The starting design was a 117-residue nanobody seated against a helix and neighbouring strand of its target, a Rid family hydrolase from Pseudomonas.

Target: MSIGKCLSHIVVNKGTAYLTGQAPVDRDQGICGRARQVLALIGELLRSADTCEANINFAQLWLKHVVRDFLAMNSVWEEWISHESLPARATVEANLAADSILVDIALQAAID

Starting binder: QVQLQESGGGLVQAGGSLRLSCAASGSISSDTVVGWYRQAPGKQRELVAVILSGRTHYADSVKGRFTISRDNAKNTVYLQMDSLRPEDTAVYYCNAARITYSTPGYWGQGTQVTVSS

Backbone model:
Amino acid sequence: MSIGKCLSHIVVNKGTAYLTGQAPVDRDQGICGRARQVLALIGELLRSADTCEANINFAQLWLKHVVRDFLAMNSVWEEWISHESLPARATVEANLAADSILVDIALQAAID
Amino acid sequence: QVQLQESGGGLVQAGGSLRLSCAASGSISSDTVVGWYRQAPGKQRELVAVILSGRTHYADSVKGRFTISRDNAKNTVYLQMDSLRPEDTAVYYCNAARITYSTPGYWGQGTQVTVSS
Repeated sequence: MSIGKCLSHIVVNKGTAYLTGQAPVDRDQGICGRARQVLALIGELLRSADTCEANINFAQLWLKHVVRDFLAMNSVWEEWISHESLPARATVEANLAADSILVDIALQAAID
Repeated sequence: QVQLQESGGGLVQAGGSLRLSCAASGSISSDTVVGWYRQAPGKQRELVAVILSGRTHYADSVKGRFTISRDNAKNTVYLQMDSLRPEDTAVYYCNAARITYSTPGYWGQGTQVTVSS
């Protein structure tokens, strides 16, 4: 599978996987469906690097509409994340790369 | 752990008003999002209104009729519901989560609002 010429979807260095930001492809869903799509993509990438959600060290979340969408997005996140080892997390409001994007997530995880 | 308790629901005739309260067991920080959601039988839970500090957002179906507000001295968020319609009938839930901490959000048990014609 060819990935674009300016970035990698995953970079592994010294036991850590660094994942590129993930945004949903299907943008006809509300924030919960978009967040589930993004987290599913992240899960696939983590497993391709022989790691999992329990090993996430840090996650950066961007929301286009933090007031409207934070509670719903956060509920989806809590359902998905491993509660054995919660990551550090930052959530901010931002204009995202396309007007139709409501959520984007980048993170890094340890590989054991 | 902050606990939330909803109150103020009841039976009201169409065109009437109700004020729902979401009382928190502790102080609500300026980075805490507090929202009202509702769920009618057989339907998915839907957003009604949210407040973060001085910023608010409303579902289109309630704009101009409902007002969310926050009283920091009482650790309480209110939903003033005016010009009520039968389609506003639902169980109303309060939910809150803080943006800068990974504290889980909590849902209350809900308060029933029934609008009769």

All structures and outcomes were computed, and none was measured by experiment. Numbering is sequential along each chain.

The binder's Val33 (CDR1) lay against target Phe70 and Leu71, with framework Tyr37 also on Leu71. In CDR2, Val50, Leu52 and Arg55 gathered around target Val67, Arg55 formed a salt bridge with target Glu93, and His57 rested on target Arg68. In CDR3, Ile99 met target Phe70 and Thr91, and the Gly105 backbone hydrogen-bonded to target Glu78.

## Round 1

Changing valine 50 to lysine, arginine 55 to aspartate and serine 102 to arginine seemed to hurt predicted binding badly. No reliable pose emerged. Plausibly, lysine brought charge against hydrophobic target Val67 while aspartate repelled target Glu93.

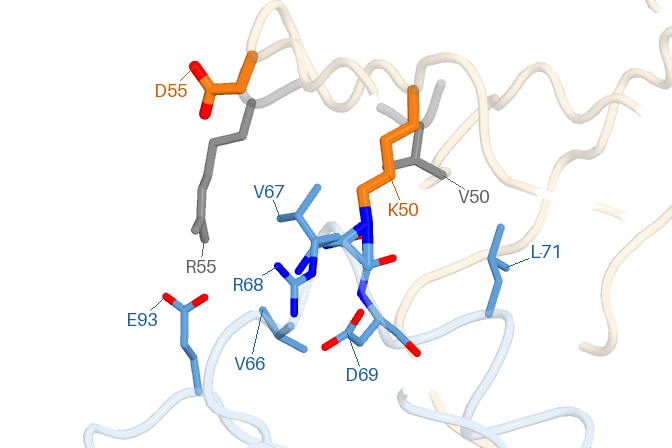
Valine 50 to lysine and arginine 55 to aspartate near target Val67 and Glu93, with old side chains gray, new ones orange and target residues blue. These views use one predicted model apiece and draw its polar contacts as dashes; the description keeps to bonds found in a majority of the models.

## Round 2

Put simply, arginine 55 to serine, alanine 96 to valine and isoleucine 99 to valine made the modelled binder stick less tightly. Val99 kept its partners, but Ser55 lost the salt bridge and only grazed target Val67, probably outweighing new packing elsewhere.

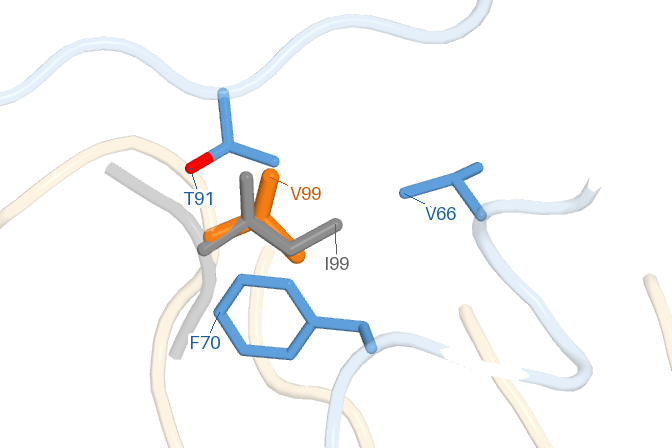
Isoleucine 99 to valine near target Val66, Phe70 and Thr91.

## Round 3

Arginine 98 to lysine produced predicted binding about equal to that of the incumbent, still the starting design. Both positively charged side chains merely brushed target Phe70, and the edit was not kept.

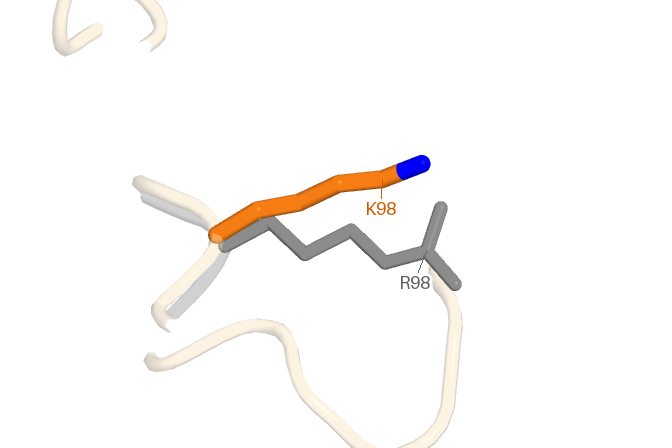
Arginine 98 to lysine, with no target residue close enough to draw.

## Round 4

Histidine 57 to arginine, asparagine 95 to phenylalanine and arginine 98 to valine greatly worsened expected binding. The binder could not be placed with confidence. One possible cause was repulsion between Arg57 and target Arg68, where histidine had rested.

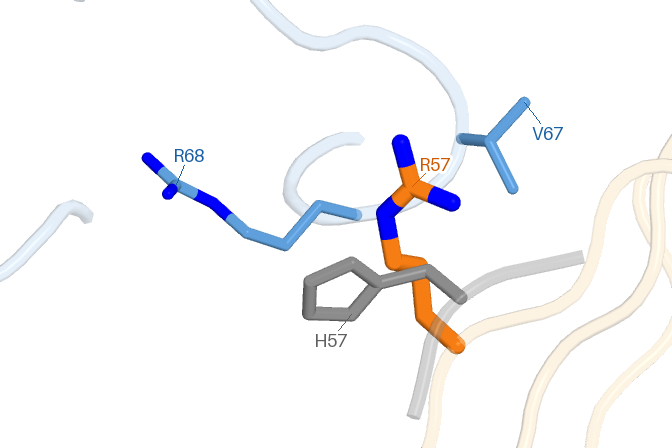
Histidine 57 to arginine near target Val67 and Arg68.

## Round 5

Changing leucine 52 to asparagine, arginine 98 to asparagine and threonine 103 to phenylalanine seemed to hurt computed binding. Asn52 still met target Val67, perhaps a poorer match for a polar amide, while Phe103 lost threonine's faint contact with target Asn74 and Glu78.

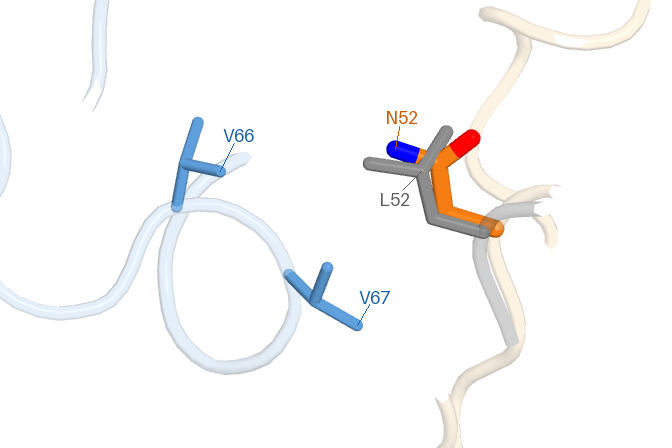
Leucine 52 to asparagine near target Val66 and Val67.

## Round 6

With histidine 57 to tyrosine, serine 102 to tyrosine and proline 104 to leucine, the binder was predicted to stick much as before. Tyr57 supplied another flat ring against target Arg68, Leu104 reached target Glu78, and Tyr102 found no lasting partner. The incumbent stayed.

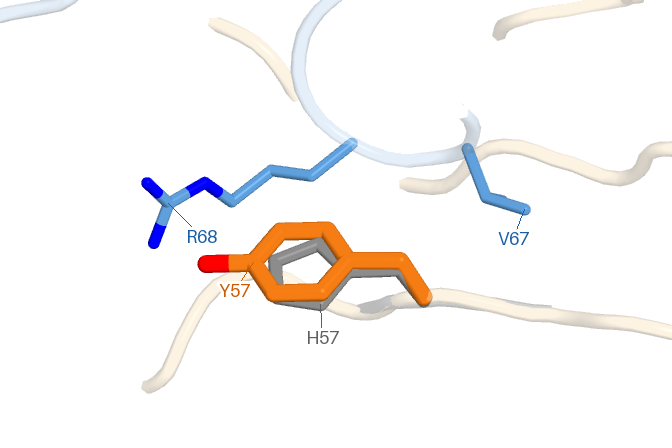
Histidine 57 to tyrosine near target Val67 and Arg68.

## Round 7

Valine 33 to tyrosine, leucine 52 to glutamate and threonine 103 to serine produced modelled binding comparable to the incumbent's and were not kept. The larger Tyr33 added target Val66 and Val67 to its contacts, but Glu52 left Val67 and the Arg55 salt bridge disappeared. Gains and losses may have cancelled.

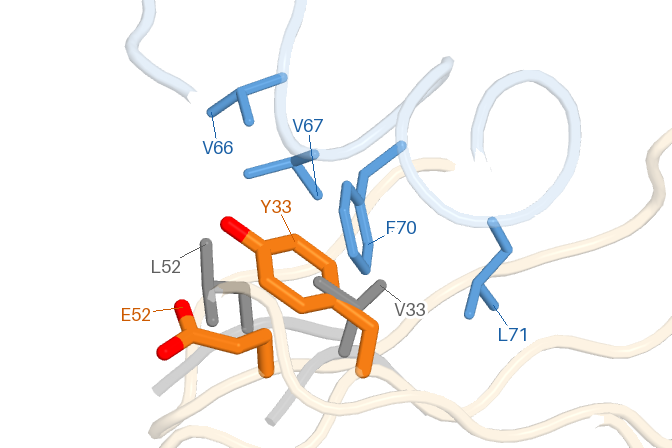
Valine 33 to tyrosine and leucine 52 to glutamate near target Val66, Val67, Phe70 and Leu71.

## Round 8

Isoleucine 28 to leucine, threonine 100 to arginine and glycine 105 to serine improved predicted binding, giving a new incumbent. The contacts did not explain it: neither Leu28 nor Arg100 engaged the target steadily, and Ser105 only grazed target Glu78, where glycine had made a hydrogen bond.

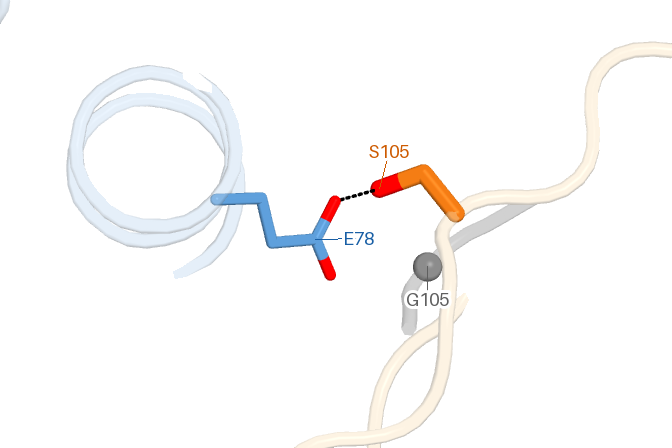
Glycine 105 to serine near target Glu78.

## Round 9

Changing alanine 97 to phenylalanine, arginine 98 to phenylalanine and serine 105 to glutamate seemed to hurt expected binding severely. With no dependable pose, crowding of the target helix by Phe97 and repulsion between Glu105 and target Glu78 remained guesses.

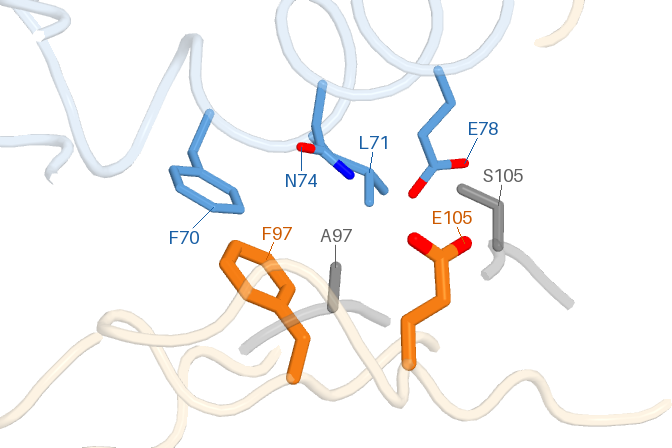
Alanine 97 to phenylalanine and serine 105 to glutamate near target Phe70, Leu71, Asn74 and Glu78.

## Round 10

Valine 33 to methionine, valine 50 to phenylalanine and leucine 52 to valine made the modelled binder stick far less tightly, with no convincing placement. All three stayed hydrophobic, suggesting that shape also mattered around target Val67, Phe70 and Leu71.

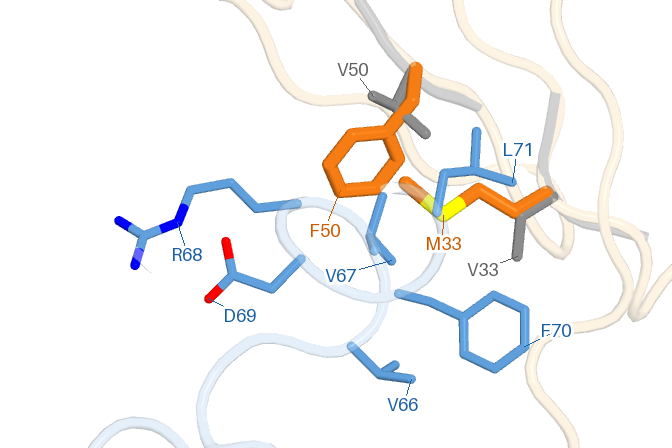
Valine 33 to methionine and valine 50 to phenylalanine, laid onto the earlier pose, near target Val67, Phe70 and Leu71.

## Round 11

Valine 33 to threonine, threonine 56 to glutamate and alanine 97 to threonine produced looser predicted binding than the incumbent's. Thr97 settled against target Phe70 and Leu71, but the polar Thr33 let go of both, and binder Ile99 traded target Thr91 for Val66. The new packing apparently fell short of compensating.

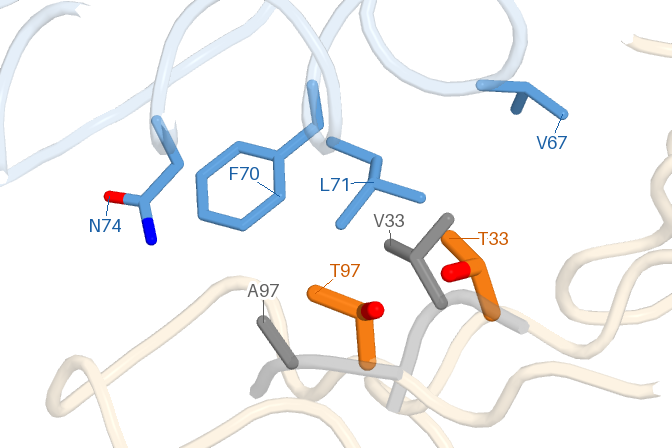
Alanine 97 to threonine and valine 33 to threonine near target Phe70 and Leu71.

## Round 12

Glycine 35 to phenylalanine, arginine 55 to proline and isoleucine 99 to histidine sharply worsened computed binding and left the pose uncertain. Each was suspect: Phe35 added bulk near target Leu71, Pro55 could form no salt bridge, and His99 brought polarity toward target Phe70.

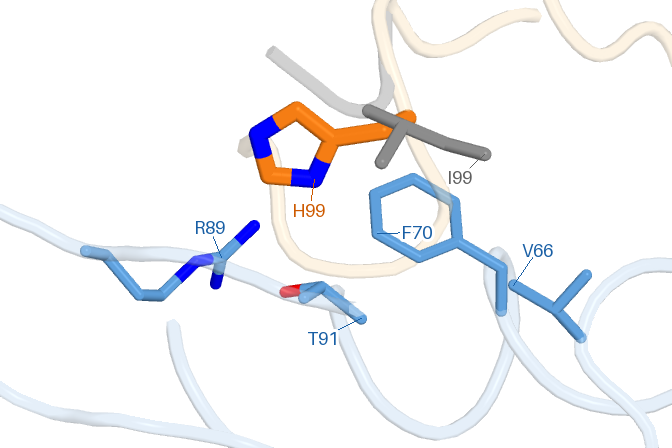
Isoleucine 99 to histidine, laid onto the earlier pose, near target Phe70 and Thr91.

## Round 13

The tyrosine 101 to glycine edit seemed to help predicted binding and was carried forward. Neither residue held a steady target contact, so glycine may have acted by freeing the CDR3 backbone. In this new incumbent, Ser105 hydrogen-bonded to target Glu78 through both backbone and side chain.

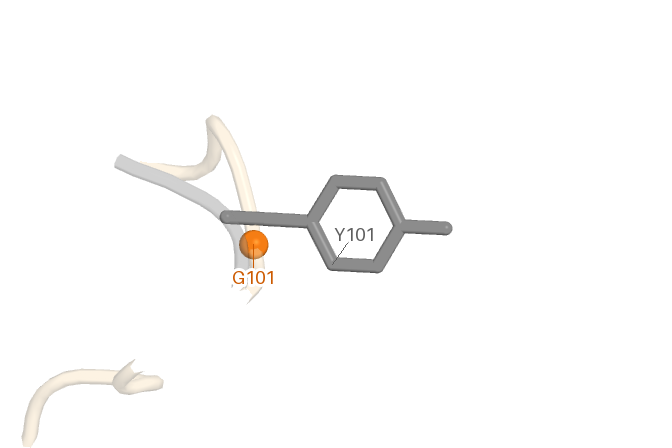
Tyrosine 101 to glycine, with no target residue close enough to draw.

## Round 14

With asparagine 95 to valine, alanine 97 to leucine and serine 105 to alanine, the binder was expected to stick less tightly. Leu97 pressed more fully against target Phe70, Leu71 and Asn74, but Ala105 lost the hydrogen bonds to target Glu78, probably the greater effect.

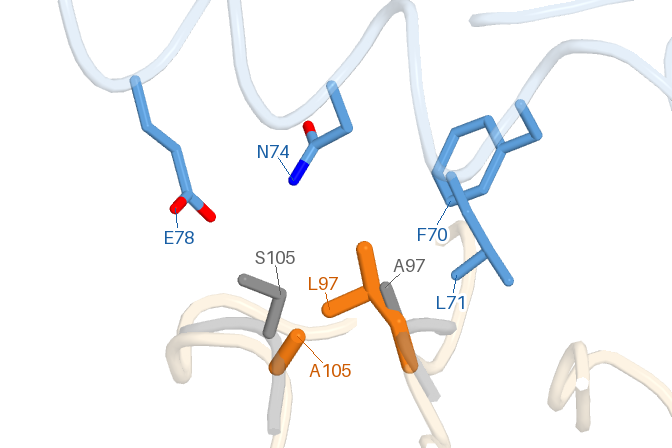
Alanine 97 to leucine and serine 105 to alanine near target Phe70, Leu71, Asn74 and Glu78.

## Round 15

Glycine 35 to serine, valine 50 to leucine and isoleucine 99 to valine produced far looser modelled binding than the incumbent's, without a trustworthy pose. Val99 had kept its contacts in round 2, so extra bulk at binder position 35 or 50 seemed the likelier cause.

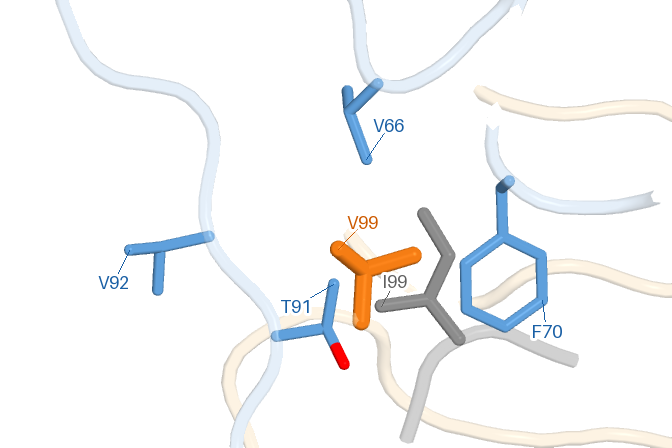
Isoleucine 99 to valine near target Val66, Phe70 and Thr91.

## Round 16

Isoleucine 99 to leucine, serine 102 to arginine and threonine 103 to serine improved predicted binding, and all were kept. Leu99 retained target Phe70 and Thr91 and added Val66. Arg102 lay along target Pro87 and Ala88, where serine had no steady contact, while Ser103 stayed free.

Backbone hydrogen bonds also appeared, joining Leu99 to target Thr91 and Gly101 to target Arg89. CDR3 seemed to have paired with the edge of the target strand, though no single edit could be credited.

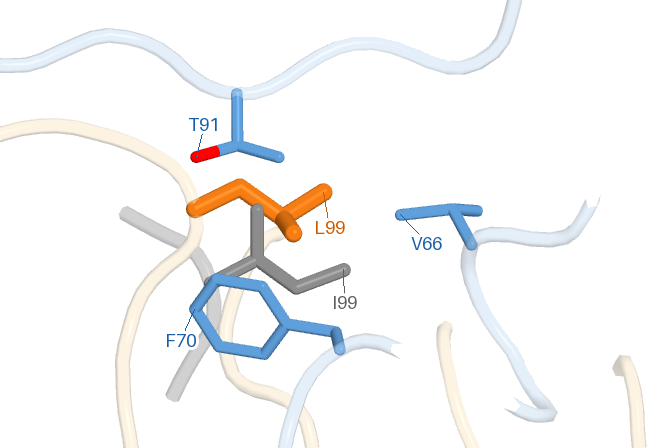
Isoleucine 99 to leucine near target Val66, Phe70 and Thr91.

## Round 17

The asparagine 95 to histidine edit seemed to do little for computed binding and was not kept. The ring made fuller contact with target Leu71, but binder Arg102 slipped off target Ala88.

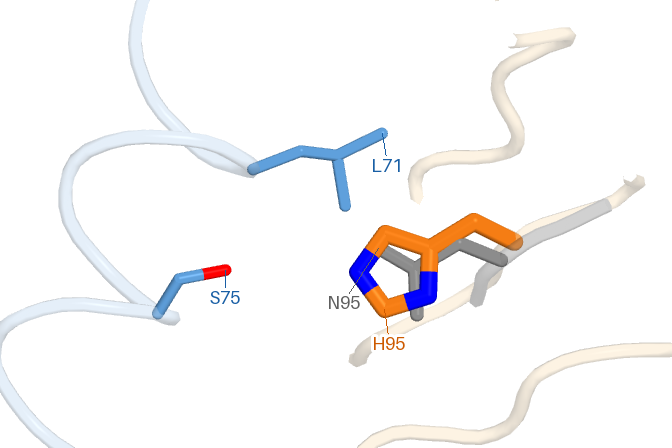
Asparagine 95 to histidine near target Leu71 and Ser75.

## Round 18

Put simply, glycine 101 to alanine, arginine 102 to methionine and serine 105 to histidine made the modelled binder stick far less tightly. The backbone bonds to target Arg89 and Thr91 vanished, Met102 left target Pro87 and Ala88, and His105 lost the bonds to target Glu78. The pairing may have needed glycine's flexibility, but that edit was not isolated.

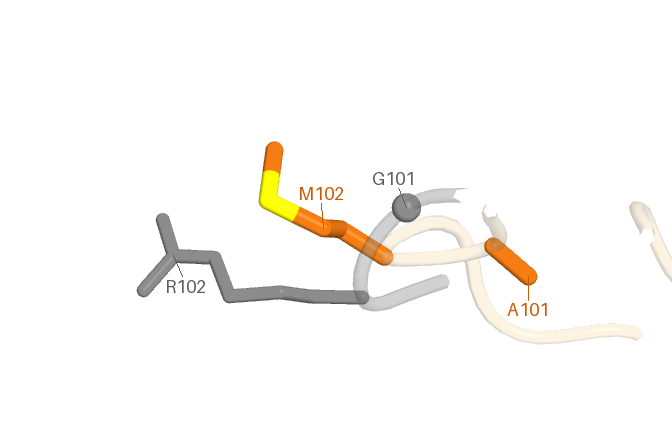
Arginine 102 to methionine and glycine 101 to alanine, with the old binder laid onto the new pose and no target residue close enough to draw.

## The resulting design

The best design came from round 16 and included the edits of rounds 8 and 13. It was predicted to bind far better than the start, with a confidently modelled interface in which Arg100 also rested on target Ala90.

Final binder: QVQLQESGGGLVQAGGSLRLSCAASGSLSSDTVVGWYRQAPGKQRELVAVILSGRTHYADSVKGRFTISRDNAKNTVYLQMDSLRPEDTAVYYCNAARLRGRSPSYWGQGTQVTVSS

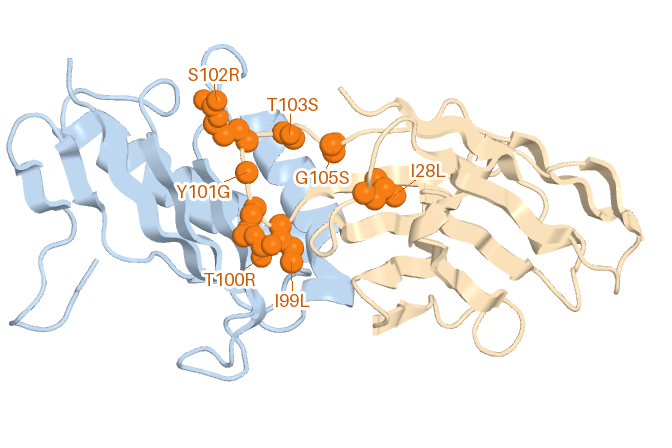
The final complex, with the target pale blue, the binder pale orange and side chains that differ from the start as orange spheres.

## What the target wanted

The predictions favored a fitted hydrophobic cover over target Val67, Phe70 and Leu71, made from binder Val33, Tyr37, Val50, Leu52 and a small Ala97. Beside it, they favored Arg55 opposite target Glu93 and a ring at position 57 against target Arg68.

In CDR3, they favored a backbone paired with the target strand, with an aliphatic Leu99, a flexible Gly101 and a long Arg102, plus a small hydrogen-bonding Ser105 for target Glu78.

They disfavored designs that enlarged binder positions 35, 50 or 97, replaced Arg55, or gave up Ser105, although each such edit came with others. Extra packing generally brought no predicted gain when a salt bridge or hydrogen bonds were lost alongside it.